# Pairing with an Exposed Strand: Swaps in a Minibinder Against a FliN-like Domain

The target is the FliN-like C-terminal domain of a flagellar motor switch protein from Sphingomonadales. FliN-family proteins form part of the switch that sets the direction of flagellar rotation.

Target sequence: MVDDDTAISAQTAPAELPTRLIDHVEVDVEVILGEARVSVAQLSALSTGDLVPVDRQLGEAAEIRVNGRVIARGEIVSVDDKYAIRITEIGG

The site poses a mixed chemical problem. One target strand, E30 to S39, offers its backbone for pairing, but its side chains alternate between greasy ones (I32, V38) and charged ones (E30, E35, R37). Next to it lies a mostly nonpolar patch built from V40 and L43 on a helix and V52 on a loop, with the polar S44 at its edge. A binder has to satisfy backbone, charge and grease together.

The starting design is a 92-residue minibinder. Its strand 1 pairs with the target strand, while its helix 2 covers the patch. Among its charged residues, R7 forms a salt bridge with the target's E35, and K18 forms one with E30.

Starting design: DLIITVRAILLLNTNKLKIEIELPNGETLTFIIDEKGNVEAELNVSDPAYRRAGREFVKKLKKAKSMEDIMISTAETLKANADVTIALEAAQ

Predicted structure:
């Protein structure tokens, strides 16, 4: 039984391989955890312990940036005790 | 309305938290916090009052012992930036 070989083969089916021949090159991936756009008036009125309003909906996909450029949106998931991103939208 | 935008960003490869504060004039204050409490800041903005508020935020971030402390310090800094904005508008 060659489960490890079969699983690896099943996971490596990207049509993007020609553009990703250097997939082993490390880049800094930025995952936007949250964003708030708040008026100056609202911020000036804050008191100790107040929360800053958030401009995103529950379940909204996170933006993914590489080298400062938004390249995708995706969901943050946990795989084998590591964070991973499930891409839901390409481009920006 | 004048808007301040705050973003919380996970730097996935290095497991650092980046906080970006975009001021109403489009300039950005950037803070990077590692898991040991070291803080790097980029305060390359035109008005020294914003830079002073940023330096106070660095001091708060270095004292933070939890994500909750970071969130509270961020809200306080957003208020300080808003107060600076109001003062600058009043001086024009």

No laboratory measurement supports anything below: the structures and the verdicts on binding are all computed.

## Trial 1: A8Y

Problem: Position 8 lies in the middle of the binder's strand 1. In the starting design, which is the best design so far, it holds a small alanine. What happens when tyrosine replaces it?

Solution: Predicted affinity increases, and the swap is kept. A8 offers the target little beyond backbone hydrogen bonds with L33 and G34. Y8 keeps those bonds and adds side-chain contact with the target's V54. The binder's L10 and L12 also gain contact with the target's Y83. A likely reason is that the large aromatic ring covers nonpolar surface that alanine is too small to reach.

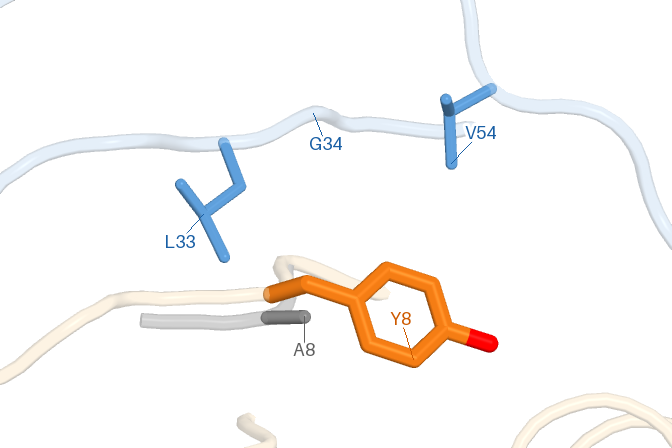
Close-up of A8Y, with the old side chain in gray, the new one in orange and the target's L33, G34 and V54 in blue. Dashes in these pictures mark polar contacts in a single prediction; some don't hold up in repeat predictions, and the text doesn't count them.

## Trial 2: N15Q

Problem: Position 15 starts the binder's strand 2, just after the loop. Glutamine has the same amide group as asparagine on a side chain one carbon longer. Does that extra length matter here?

Solution: It does, by the model: the Q15 design is a better predicted binder and becomes the best design so far. N15 only grazes the target's Y83. Q15 lies against K82 and Y83, and its side chain hydrogen-bonds to the backbone of Y83. Nearby, L10 gains contact with the target's V31, and the backbones of L12 and T14 now hydrogen-bond to D28. The added length probably lets the amide reach a partner that asparagine misses.

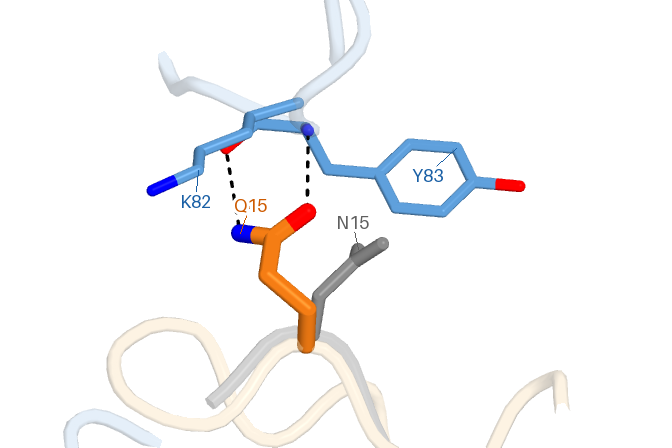
Close-up of N15Q, the old binder laid onto the new pose, with the target's K82 and Y83.

## Trial 3: K79V

Problem: K79 sits on helix 2, facing the target's helix. Valine is shorter and has no charge. Can it stand in for lysine?

Solution: There is a large predicted loss, so K79 stays. The lysine lies along the target's L43, S44 and L46, and its side chain hydrogen-bonds to the backbone of S44. V79 makes only slight contact with L43 and L46. Strand 1 loosens too: I4, V6 and Y8 lose contacts with L43, A36 and L33 respectively. Valine cannot form the side-chain hydrogen bond, which may account for part of the drop.

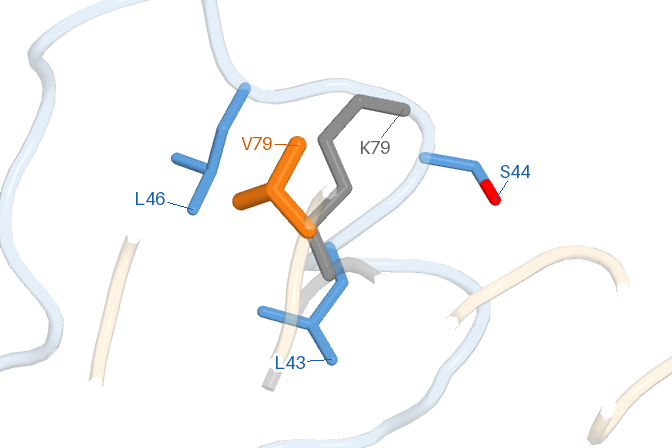
Close-up of K79V, with the target's L43, S44 and L46.

## Trial 4: R52K

Problem: R52 belongs to helix 1 of the binder. The swap to lysine keeps the positive charge but changes the group that carries it. Does the prediction respond?

Solution: Predicted affinity is essentially unchanged, and R52 is retained. Neither side chain holds a lasting contact with the target. With the charge preserved and no contact at stake, a flat result is unsurprising.

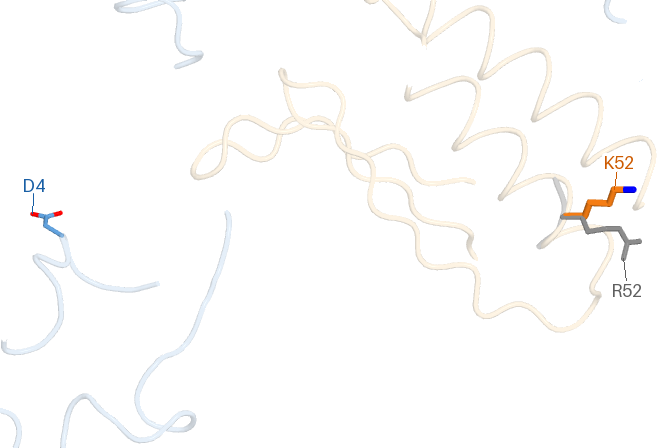
Close-up of R52K, with the target's D4.

## Trial 5: R55K

Problem: R55 is also on helix 1, three residues further along. The same exchange of arginine for lysine is made. Is this position any more sensitive?

Solution: The model sees no real difference, and the best design so far stands. Again, neither the old nor the new residue keeps a steady contact with the target. The charge is the same in both, so the interface has little to register.

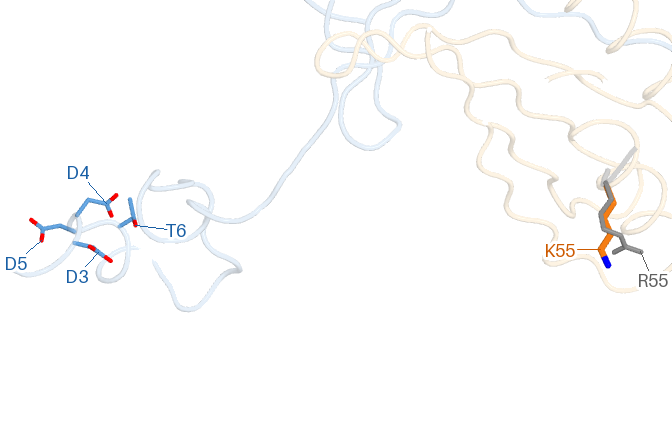
Close-up of R55K, with the target's D3, D4, D5 and T6.

## Trial 6: L12H

Problem: L12 sits in the loop that follows strand 1. Histidine brings a polar ring in place of a greasy side chain. How does the loop take it?

Solution: This is a poorer predicted binder, and L12 remains. The leucine touches the target's V29, Y83, A84 and I85, while its backbone bonds with D28 and V29. H12 keeps the V29 contacts but loses the rest. T14 also gives up its backbone bond to D28, and Q15 its contact with K82. A polar ring probably suits this largely nonpolar pocket less well.

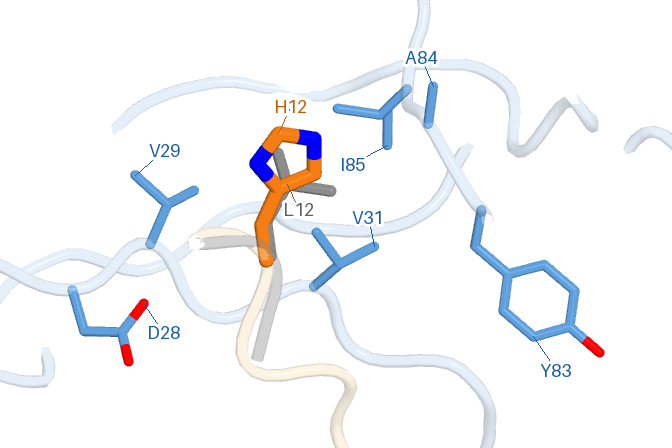
Close-up of L12H, with the target's D28, V29, V31, Y83, A84 and I85.

## Trial 7: L12R

Problem: The same loop position now receives arginine, which is long and positively charged. Two acidic target residues, D28 and E30, are not far away. Does the charge find a use?

Solution: By the model, the design is far less likely to bind, and the swap is dropped. R12 keeps both backbone bonds and its contact with V29, but no longer touches Y83, A84 or I85, and no salt bridge appears. L10 loses V31, and Q15 loses both K82 and Y83. The likely cost is a charged group placed where nonpolar contact had been.

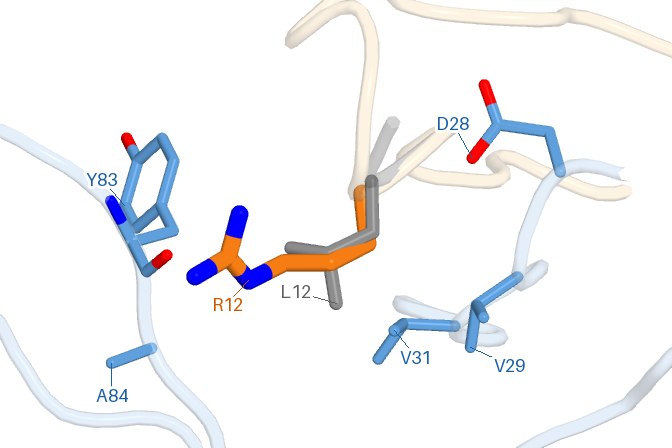
Close-up of L12R, the old binder laid onto the new pose, with the target's D28, V29, V31, Y83 and A84.

## Trial 8: L12F

Problem: Phenylalanine keeps position 12 nonpolar but makes it larger and aromatic. Is more greasy surface welcome?

Solution: Predicted affinity decreases, so leucine holds its place once more. Yet F12 keeps every contact of L12 and adds V31. The losses are next door: L10 no longer touches V31, and Q15 no longer touches K82. The bulkier ring may be displacing its neighbors, though the contacts alone do not settle the matter.

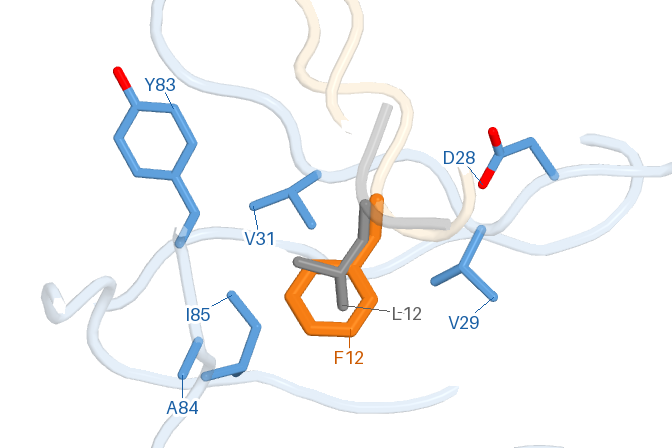
Close-up of L12F, with the target's D28, V29, V31, Y83, A84 and I85.

## Trial 9: I86Y

Problem: I86 is near the end of helix 2, against the target's V40. What does tyrosine bring to this edge of the patch?

Solution: The outcome is a near tie, and I86 is kept. Y86 still covers V40 and now reaches S44 as well. Meanwhile K79 and A82 lose their own contacts with S44. One contact seems to be traded for others, which would fit the level result.

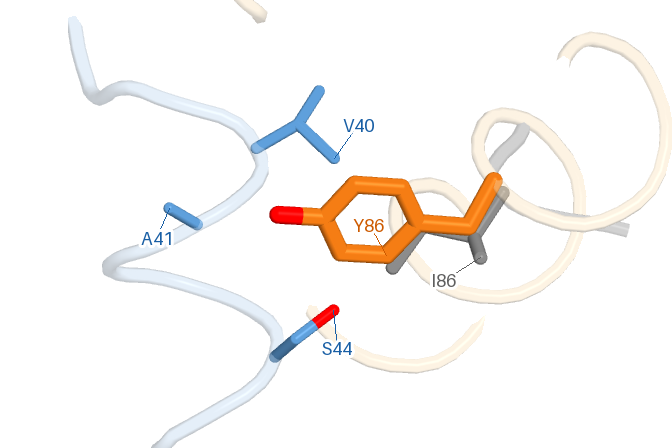
Close-up of I86Y, with the target's V40, A41 and S44.

## Trial 10: L78R

Problem: L78 is on the face of helix 2 that meets the patch. The swap puts a long, charged arginine there. Can the patch accommodate it?

Solution: The predicted loss is large, and L78 stays. The leucine rests on the target's L43 and V52, whereas R78 has no steady contact at all. The binder shifts in its modelled position, and V6, Y8 and K79 lose contacts with A36, V54 and L43. A charge is a poor match for a nonpolar surface, which probably explains much of this.

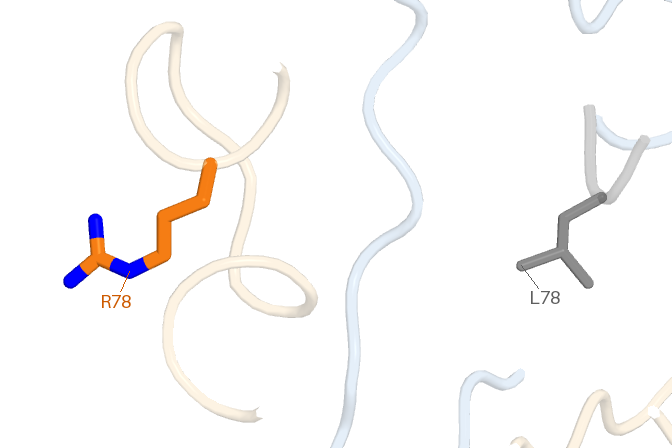
Close-up of L78R, the old binder laid onto the new pose, with no target residue close enough to be drawn.

## Trial 11: L43M

Problem: The binder's own L43, not to be confused with the target's L43, lies in a loop. Methionine is also nonpolar, but more flexible. Does the swap register?

Solution: Hardly: the predicted binding is about the same, and L43 is retained. Neither residue steadily touches the target. T14 loses its backbone bond to D28, without a visible effect on the verdict.

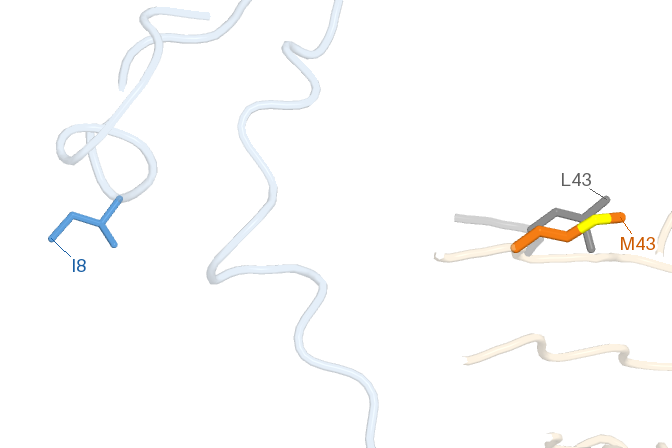
Close-up of L43M, with the target's I8.

## Trial 12: A82L

Problem: A82 faces the target from helix 2, a small residue at a close approach. Would a larger nonpolar one fill the space better?

Solution: The leucine version is a poorer predicted binder, and alanine stays. A82 touches the target's V40, L43 and S44; L82 keeps the first two only. I72 gains contact with G49, but I4 loses V40 and L43, and T5 loses R37. Perhaps the extra bulk crowds the helix and disturbs the strand beside it.

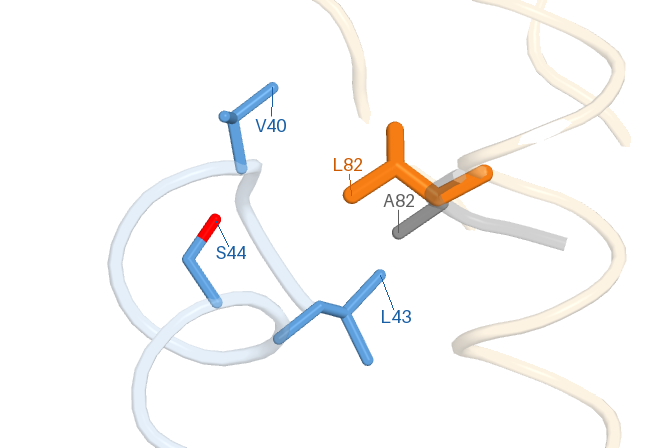
Close-up of A82L, with the target's V40, L43 and S44.

## Trial 13: L10S

Problem: L10 is on strand 1, paired with the target's V31. Serine is small and polar. Is the backbone pairing enough to carry this position?

Solution: Apparently not: predicted affinity decreases sharply, and L10 remains. The backbone bonds with V31 survive, but of the side-chain contacts with V31, L33 and Y83, only L33 is left. L12 picks up V31 and N13 bonds to the backbone of V29, while L12 loses its bond to D28 and its contacts with Y83 and A84. The missing nonpolar bulk is the likeliest cause.

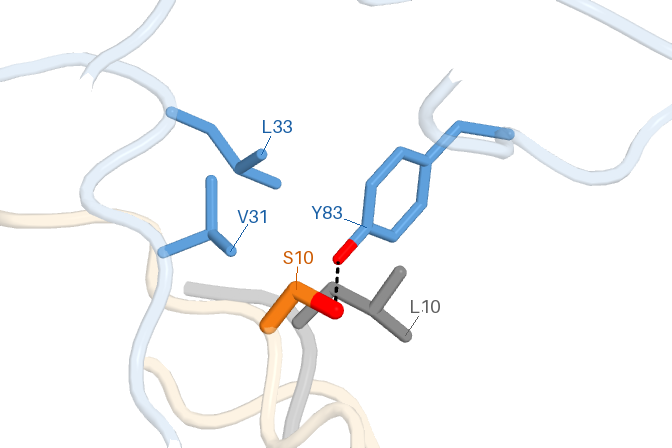
Close-up of L10S, with the target's V31, L33 and Y83.

## Trial 14: A75M

Problem: A75 sits on helix 2, close to the target's loop from L46 to V52. Methionine is much longer and still nonpolar. Does it gain a foothold?

Solution: It gains one, yet the design is far less likely to bind, by the model, and A75 is kept. Alanine makes only light contact with L46, D50, L51 and V52, while M75 settles firmly on V52. In exchange, I4, V6 and Y8 lose contacts with L43, A36 and L33. The larger side chain may be pushing the helix away and loosening the strand.

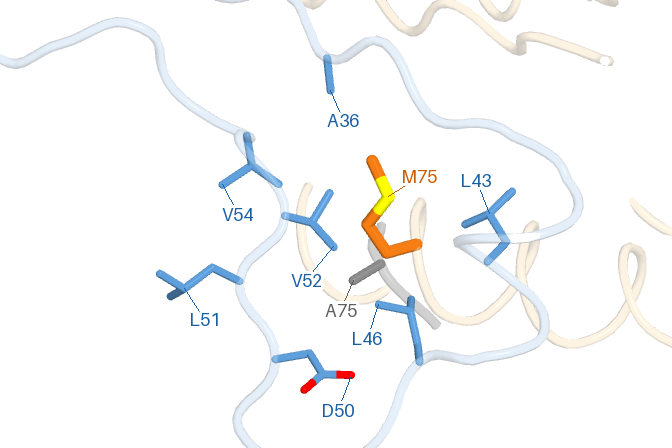
Close-up of A75M, with the target's A36, L43, L46, D50, L51, V52 and V54.

## Trial 15: L11K

Problem: L11, at the end of strand 1, lies against two acidic target residues, D28 and E30. Lysine offers them an opposite charge. Is that a good exchange?

Solution: The model gives a large predicted loss, and L11 stays. This happens even though K11 forms salt bridges with both D28 and E30. Around it, L10 loses V31, and the backbones of L12 and N13 lose their bonds to D28; L12 gains V31. The new charge pairs may not repay the disturbed loop, but the contacts do not fully explain so large a drop.

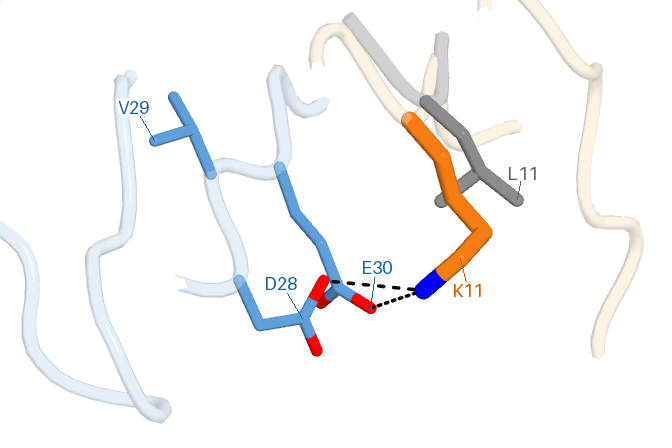
Close-up of L11K, with the target's D28, V29 and E30.

## Trial 16: M71L

Problem: M71 is on helix 2, at the rim of the interface near the target's L51 and V52. Leucine is similar in size and character. Does the rim notice?

Solution: Predicted binding stays level, and M71 is kept. The methionine touches L51 and V52 only lightly, and L71 lightly touches L51 alone. Little contact is at stake, and both side chains are nonpolar.

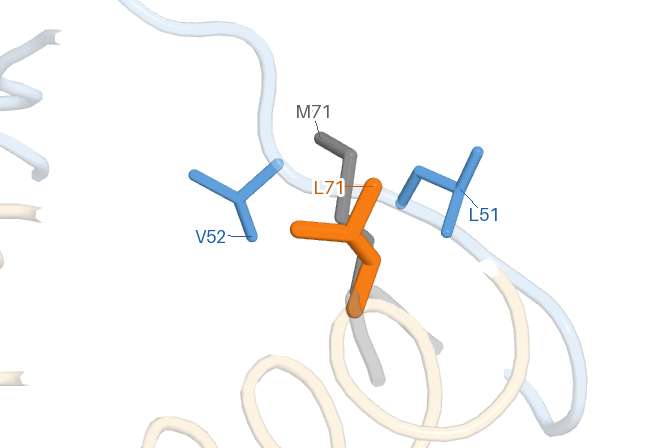
Close-up of M71L, with the target's L51 and V52.

## The Final Design: A8Y/N15Q

The overall best is the starting design with A8Y/N15Q. Together, the two swaps give a large predicted gain over the start.

Final design: DLIITVRYILLLNTQKLKIEIELPNGETLTFIIDEKGNVEAELNVSDPAYRRAGREFVKKLKKAKSMEDIMISTAETLKANADVTIALEAAQ

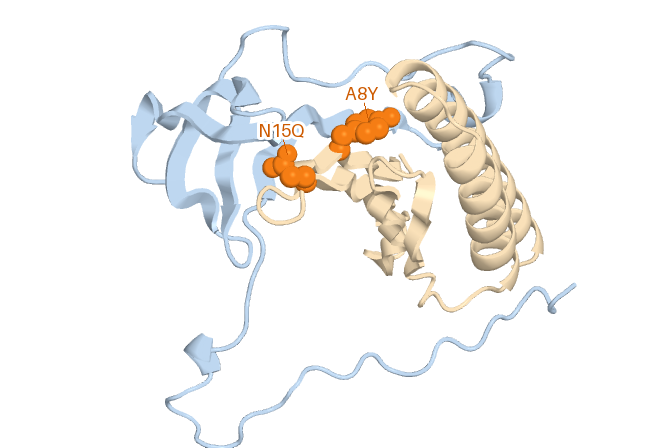
The whole final complex, with the target in pale blue, the binder in pale orange and the side chains that differ from the start as orange spheres.

## What This Target Wants from a Binder

The predictions favor a strand that pairs with the target's E30 to V38 and carries well-chosen side chains. Position 8 benefits from a large aromatic residue, and position 10 from a bulky nonpolar one. Position 12 favors leucine over polar, charged or larger aromatic replacements. Position 11 prefers leucine to lysine, despite the acidic residues beside it. At position 15, an amide long enough to reach the backbone of the target's Y83 is favored.

On helix 2, position 78 calls for a nonpolar residue against the target's L43 and V52. Position 79 favors lysine, which combines length with a hydrogen bond to S44; valine is the only alternative tried. Positions 75 and 82 are best left small, since bulk there comes with lost strand contacts.

The things to avoid are charge on the nonpolar patch, extra size where helix 2 sits close, and salt bridges bought at the expense of the loop around D28. Conservative swaps at positions 43, 52, 55 and 71, which barely meet the target or miss it, change little in the predictions.